Tuning a nanobody against an ABM domain-containing protein

The starting design is a nanobody (VHH) of 118 residues that lies across a helical stretch of its target, an ABM domain-containing protein, and reaches the neighboring loop and strand. All structures and effects described here are computed rather than measured, and may not reflect real binding.

Target sequence: MKPITMIVINWVKPGCEVEYRRWAEPVLDAMRHEPTFISTILHQDDEDSTRFMLYETWADRNDFFDIQMKKSYRLEYERILPGLLRAPREITFFEALRADFNFYT

Starting nanobody sequence: QWQLVESGGGLVQAGGSLRLSCTASGFTGPLFEFGWYRQTAGNEREWVAFINFVGGSSYADSVKGRFTISRDNAKNTVYLQMNSLKPEDTAVYYCAARSEYGFSRPHWGQGTPVTVSS

Predicted starting complex, target first:
């Protein structure tokens, strides 16, 4: 079992920000229940409201490519997403070496 | 060793059509995403069209309505149908693909030149 972290940049078309979140957030809601899910944080660029970044980590690289990318709840999102973007999304994969979290109290 | 081979470029008059193909071979596992890019001398590569593993597609504004991207997964081939060509479409066209291995970095073909004369 080999973890994988990814940084996903979505370059949303001006005026499509709300629609992007309407499509993305149900996928996030579903995927957090998957046995190999570890974390995701959805970010919006504070100087460019059309630029979104997902920082997400899964426990098993093979599971991610063989199973998670093919989940039925992702299919419609994947069909719609390119039309909401002004450029192809950027995805960069990293191997997680250390993770430290402090939750607000 | 993987390859991406573009074909179908050439010389065409304005208003004409060309169909580019890009065939992938030697990859381990499926190709998730394909794109077409183009480059003119002295400029950076410009995105043209994109298609993902479920057929979701998108286009740069400059080509929308004139160009159509499609894929044939059985042949590991992506196509760019270019209609109503204009002289400003003159460029070297590059195929890009993302595979399960090396997904962060697109794989690039060597390019196919397209010249649109007025």
């Amino acid at each position: 079992m080999k973890p994988i972290t990814m940084i996903v940049i979505n370059w949303v078309k001006p005026g499509c920000e709300v629609e992007y979140r309407r499509w993305a957030e149900p996928v996030l809601d579903a995927m957090r229940h998957e046995p190999t899910f570890i974390s995701t944080i959805l970010h919006q660029d504070d100087e460019d409201s059309t630029r979104f970044m997902l920082y997400e980590t899964w426990a098993d690289r093979n599971d991610f490519f063989d199973i998670q990318m093919k989940k039925s709840y992702r299919l419609e999102y994947e069909r719609i997403l390119p039309g909401l973007l002004r450029a192809p999304r950027e995805i960069t994969f990293f191997e997680a070496l250390r993770a430290d979290f402090n939750f607000y109290t | 060793q993987w390859q991406l081979v573009e074909s179908g470029g050439g010389l065409v008059q304005a208003g004409g059509s060309l169909r580019l193909s890009c065939t992938a071979s030697g990859f381990t596992g499926p190709l998730f995403e394909f794109g077409w890019y183009r480059q003119t001398a002295g400029n950076e590569r410009e995105w043209v069209a994109f298609i993902n593993f479920v057929g979701g597609s998108s286009y740069a504004d400059s080509v929308k309505g004139r160009f159509t991207i499609s894929r044939d997964n059985a042949k590991n081939t992506v196509y760019l149908q270019m209609n109503s060509l204009k002289p400003e479409d003159t460029a070297v066209y590059y195929c890009a693909a993302r595979s399960e291995y090396g997904f962060s970095r697109p794989h690039w073909g060597q390019g196919t030149p397209v010249t649109v004369s007025s």

Residues are numbered sequentially along each chain, not by an antibody scheme. In CDR2 of the nanobody, N52 hydrogen bonds to the backbone of target E78, F53 rests against that glutamate, and V54 lies over target E78 and R79. Nanobody F50 spans two target prolines, P82 and P88, while S58 contacts the first and hydrogen bonds to its backbone. Framework residue W47 covers the target loop from R86 to P88.

In CDR1, F32 meets target F65 and M69, and E33 forms a salt bridge with target R89. In CDR3, F103 sits among target F65, I91 and F93, and S104 hydrogen bonds to the backbone of target F93. The backbone of nanobody E100 bonds to target R61. Like charges approach in two places: nanobody E100 with target D66, and nanobody K64 with target K13. Each mutant is made from, and compared with, the best nanobody so far, called the working design.

The F50L+S58R substitution is predicted to reduce affinity for the target sharply. The mutant cannot be placed reliably, so its contacts are unknown. Both original residues lean on target P82, and shrinking an aromatic ring while adding a long, charged neighbor may spoil that fit, although the two effects cannot be separated. The starting design remains the working design.

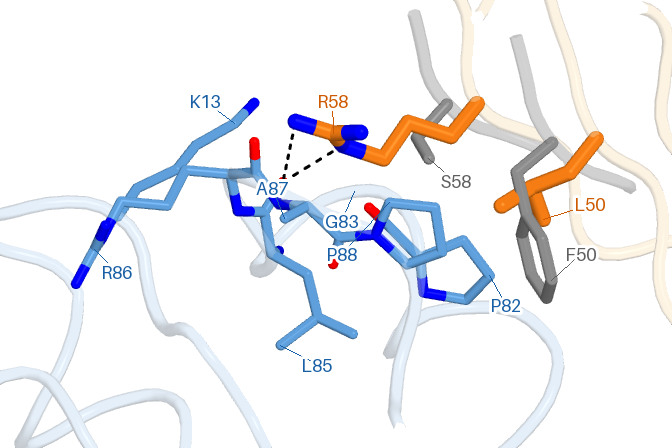
The S58R and F50L replacements near target P82, G83 and P88, with old side chains in gray, new ones in orange and target residues in blue. Each close-up shows one of several predicted models, with close polar atoms joined by dashes; the text goes by what most predictions agree on, which may be fewer bonds.

All told, the F53Y+Y101R mutant is expected to bind the target more strongly. Y53 keeps the contact with target E78 and also reaches target M69, whose backbone can accept a hydrogen bond from the added hydroxyl. Where Y101 only grazes target R61, R101 hydrogen bonds to target N62 and pairs its positive charge with target D66. Nanobody E100 gives up its contacts with target R61 and F65. Either replacement could supply the gain, and both enter the working design.

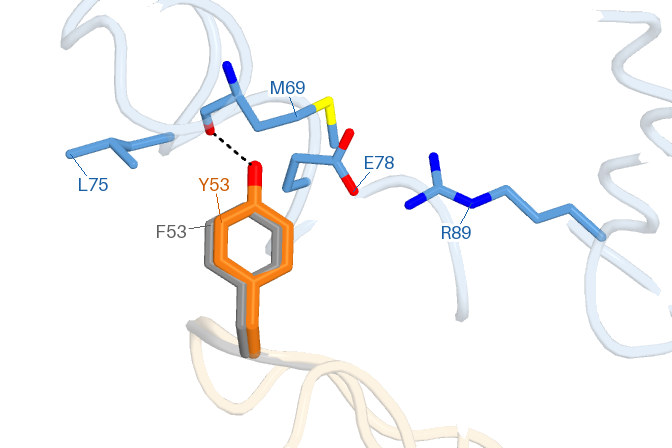
The F53Y replacement with target M69, L75, E78 and R89.

Binding is next modelled for G56L+S57I, which hurts it badly. G56 and S57 only skim the target around R79 and P82. L56 presses against target L75, E78 and R79, whereas I57 makes little contact. The nanobody shifts, so that W47 and F50 both leave target P88 and framework Y37 meets it instead. New local contacts thus come at the cost of established ones, and the pair is discarded.

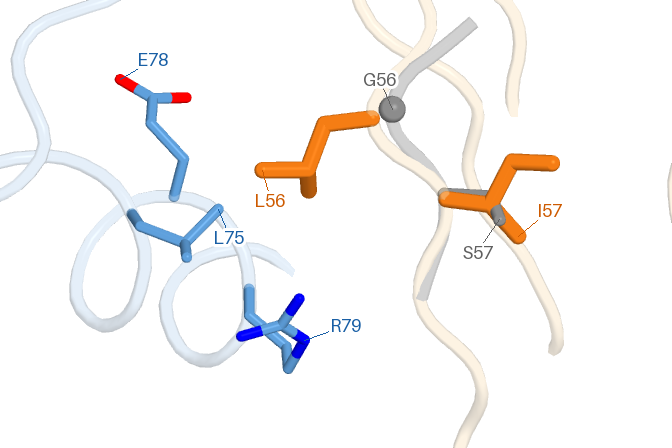
The G56L and S57I replacements near target L75, E78 and R79, with the old binder laid onto the new pose.

The predicted affinity of the G56L mutant, set against the working design, comes out behind. Leucine alone reaches target L75 and R79 and causes the same rearrangement around target P88, which suggests that the original pose has no room for a bulky residue here. The loss is smaller than in the double mutant, so I57 appears to add a penalty, at least beside L56. Glycine stays.

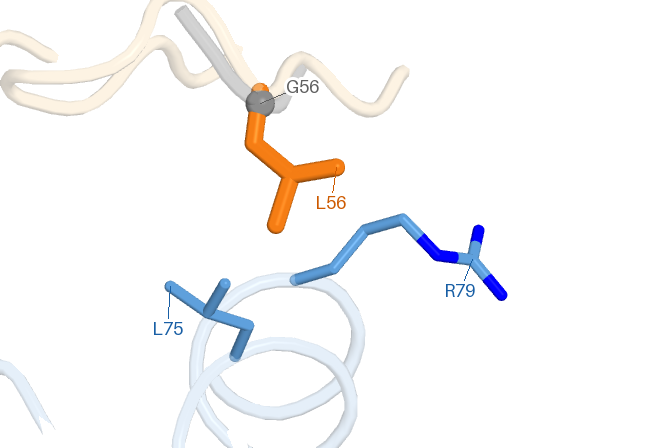
The G56L replacement near target L75 and R79, with the old binder laid onto the new pose.

The E33N+S104W substitution greatly reduces computed affinity and is not kept. No dependable arrangement of the complex emerges. Asparagine lacks the charge with which E33 pairs with target R89, and tryptophan may be too large for the place where S104 meets target T92 and the backbone of target F93. Both explanations are inferences from the old contacts alone.

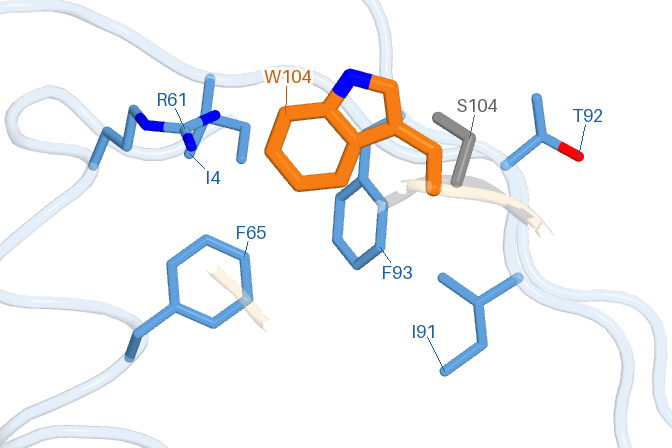
The S104W replacement with target F65, I91, T92 and F93.

Overall, the R98F mutant is predicted to bind more weakly. R98 brushes target I91 and F93, but phenylalanine finds no lasting contact despite their hydrophobic character. The effect seems indirect: nanobody E100 and F103 gain nonpolar contacts, while R101 loses its bonds to target N62 and D66, and F50 leaves target P82. Arginine may help to position CDR3, and it is retained.

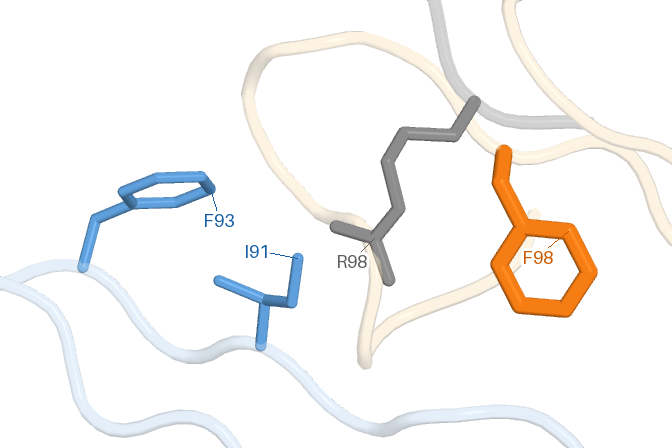
The R98F replacement with target I91 and F93.

Binding is computed for S58G, which neither helps nor hurts it appreciably. Serine rests against target P82, whereas glycine only skirts target P82 and G83, and nanobody W47 picks up a contact with target R86. The serine side chain therefore looks dispensable. The working design is unchanged.

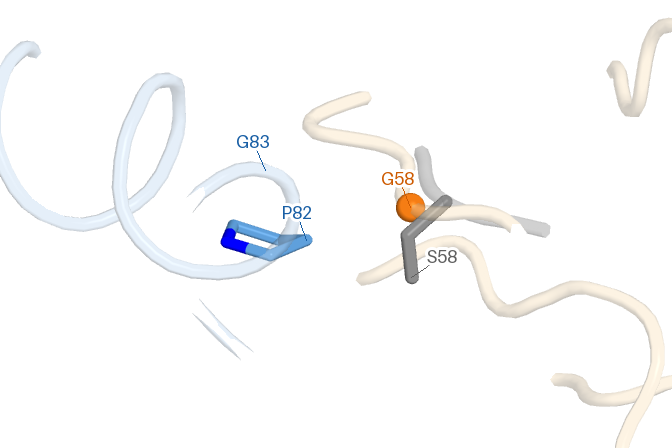
The S58G replacement with target P82 and G83.

The modelled affinity of the S104N mutant comes out ahead of the working design. Asparagine preserves the contact with target T92 and the hydrogen bond to the backbone of target F93, and also lies against that phenylalanine. A slightly longer polar side chain seems to fit this strand more fully. Nanobody E100 and F103 settle against target F65, although the salt bridges to target R89 and D66 are lost. N104 is carried forward.

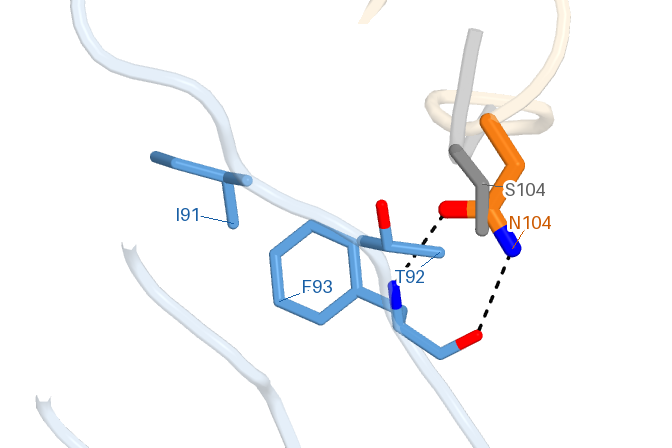
The S104N replacement with target I91, T92 and F93.

The F50Y+S58F+R101H+F103K substitution is expected to reduce affinity severely. Y50 keeps target P88 but loses target P82, which the bulky F58 now covers. H101 trades the hydrogen bond to target N62 for a backbone bond to target R61. K103 scarcely reaches the hydrophobic patch of target F65, I91 and F93 that phenylalanine occupies. The salt bridge to target R89 returns, evidently without compensating. No single replacement can be blamed, and none is adopted.

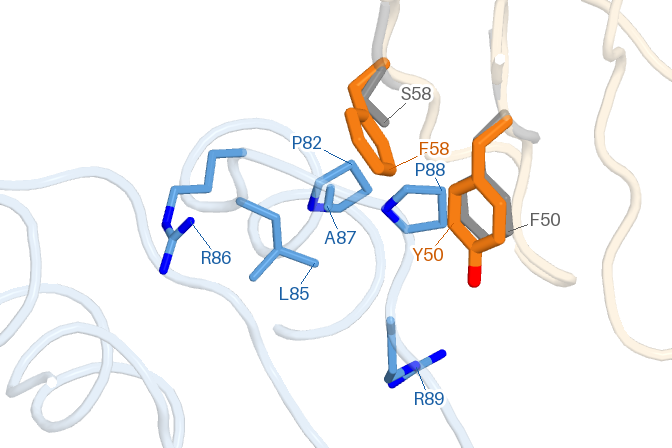
The S58F and F50Y replacements with target P82, A87 and P88.

All told, the G102R+F103S mutant binds more weakly in the prediction. Neither glycine nor arginine at position 102 holds a contact with the target, and S103 retains only a faint touch on target F93. Nanobody E100 loses its backbone bond to target R61, though both salt bridges return. The cost could lie in the missing ring or in the loss of a flexible glycine. The working design stands.

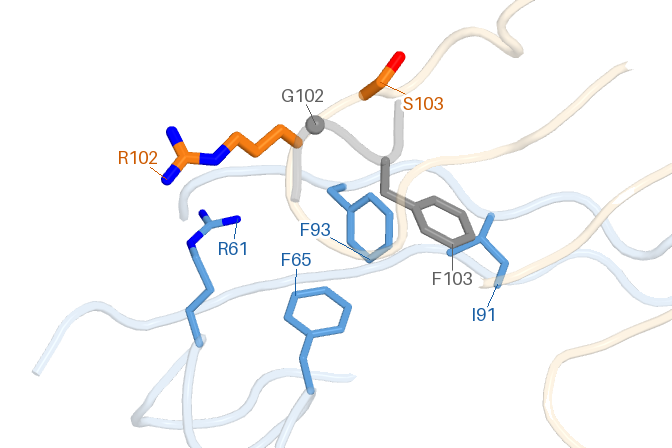
The F103S and G102R replacements with target R61, F65, I91 and F93.

Binding is modelled for F34Y+S58G+E100I+F103S, which helps it. Position 34 makes no stable target contact before or after, G58 loosens the contact with target P82, and S103 leaves the hydrophobic patch. I100 touches target F65 only lightly and lacks the backbone bond to target R61, but it removes a negative charge beside target D66. Nanobody R101 now pairs with that aspartate and lies against target F65. Relief of repulsion is a plausible cause, though no mutant isolates it. All four replacements join the working design, showing that the ring at 103 is not essential.

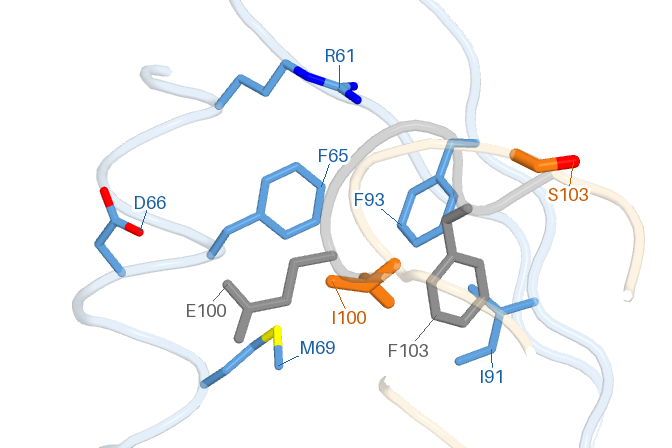
The E100I and F103S replacements with target R61, F65, D66, I91 and F93.

The predicted affinity of the N52L+V54R+G58A+R98W mutant falls far behind the working design. Its position on the target is uncertain, so only the old contacts offer clues. Leucine cannot reproduce the hydrogen bonds from N52 to target E78, and arginine at 54 would bring a positive charge near target R79. Positions 58 and 98 have only marginal contacts beforehand, but may contribute too. The set is dropped.

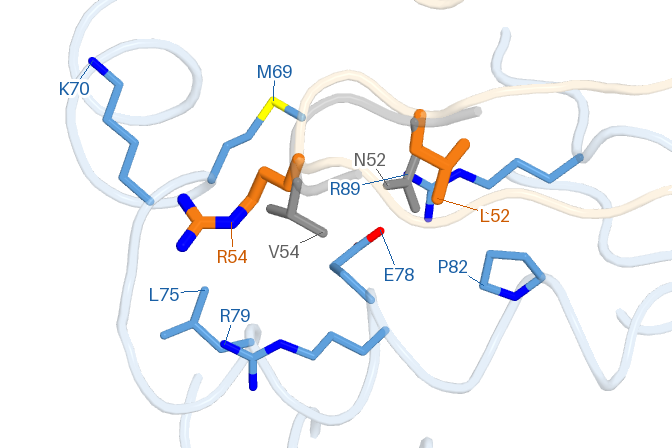
The V54R and N52L replacements with target L75, E78, R79 and P82.

The S57A substitution is essentially neutral with respect to computed affinity. Alanine, like serine, makes only glancing contact with target R79, P82 and G83, so the hydroxyl appears to matter little. S57 stays in the working design.

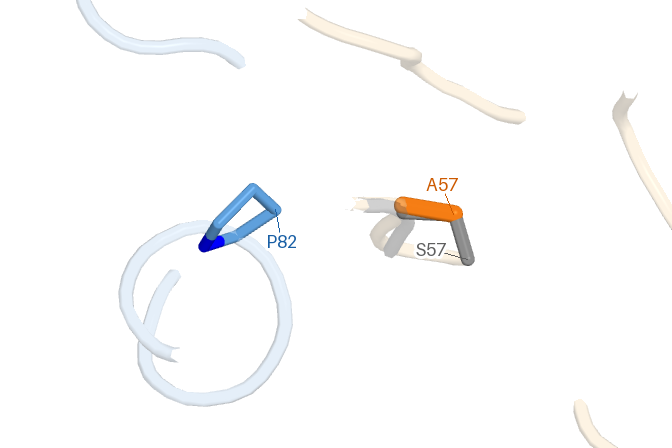
The S57A replacement with target P82.

Taken together, the replacements in F50I+N52Y are expected to make binding much weaker. I50 reaches target P88 but not P82. Y52 takes over that proline and bonds to the backbone of target R89, abandoning the hydrogen bonds to target E78. Its neighbor Y53 loses its hold on target M69 and E78, so the larger residue may be displacing part of CDR2. Neither replacement is kept.

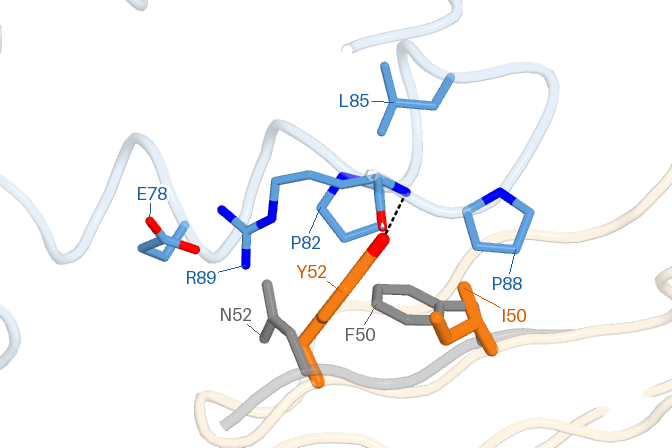
The N52Y and F50I replacements with target E78, P82, P88 and R89.

Binding is computed for F32M+F50M+V54S+N104P, which leaves it about the same. M32 loses target M69, and S54 has less contact than valine with target E78 and R79, but M50 still spans both target prolines. P104 lies against target I91 and F93 without the former hydrogen bond. New contacts, including nanobody L31 with target F65 and nanobody Y59 with target K13, may offset the losses. The working design does not change.

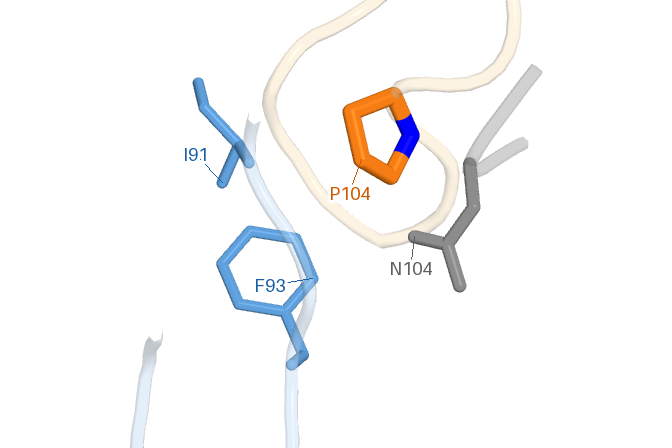
The N104P replacement near target I91 and F93, with the old binder laid onto the new pose.

The expected affinity of the S99D+I100L mutant, set against the working design, comes out ahead. Position 99 has no persistent target contact in either form, and L100 lightly touches target F65, M69, I91 and F93, where isoleucine reaches only the first. Elsewhere, nanobody P30, L31 and N52 gain contacts with target K70, F65 and P82, respectively, while F32 leaves target M69 and N104 loses its hydrogen bond. The direct contacts do not clearly explain the gain, which may reflect resettling of the loops. Both replacements are carried forward.

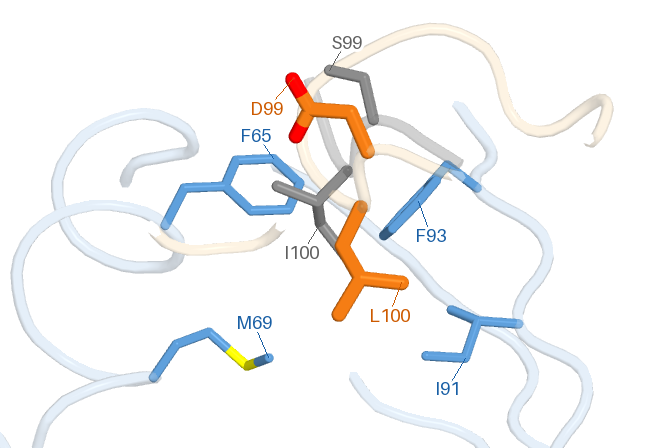
The I100L and S99D replacements with target F65, M69, I91 and F93.

The V54Y+R101L substitution is predicted to reduce affinity greatly. Y54 leaves target R79, meeting target L75 and E78 and bonding to the backbone of target M69. L101 retains the backbone bond to target R61 and the contact with target F65, but a hydrocarbon side chain cannot bond to target N62 or D66. The contacts just gained by nanobody P30, L31 and N52 also disappear. Either replacement may be responsible, and both are rejected.

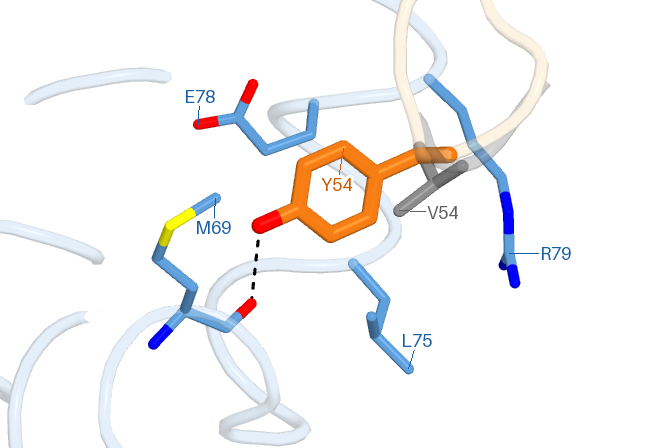
The V54Y replacement with target M69, L75, E78 and R79.

The best design overall is therefore F34Y+F53Y+S58G+S99D+E100L+Y101R+F103S+S104N relative to the start. It is predicted to bind far better than the starting nanobody, and its interface is modelled with confidence.

Final nanobody sequence: QWQLVESGGGLVQAGGSLRLSCTASGFTGPLFEYGWYRQTAGNEREWVAFINYVGGSGYADSVKGRFTISRDNAKNTVYLQMNSLKPEDTAVYYCAARDLRGSNRPHWGQGTPVTVSS

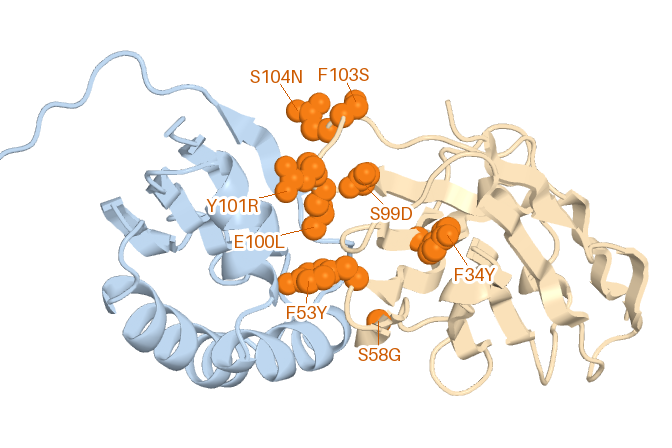
The whole final complex, with the target in pale blue, the binder in pale orange and the side chains that differ from the start as orange spheres.

Against this target, the predictions favor an interface built around CDR2 and the adjoining framework. Nanobody W47 covers the target loop, and position 50 is best served by a hydrophobic side chain that spans target P82 and P88, as phenylalanine and methionine do. A compact hydrogen bond donor, asparagine, suits position 52 beside target E78, tyrosine at 53 links to target M69, and valine at 54 fits over target E78 and R79. In CDR3, the favored pattern is arginine at 101 facing target N62 and D66, an uncharged aliphatic residue at 100, and arginine retained at 98. Asparagine is preferred to serine at 104, although its hydrogen bond does not persist. In CDR1, P30 and L31 complete the contact with target K70, F65 and M69.

The predictions disfavor bulk at nanobody position 56 and phenylalanine at 98, both of which are tested alone. On the less certain evidence of combined replacements, they also argue against large side chains at 52, 54, 57 and 58, tryptophan at 104, and giving up the arginine at 101.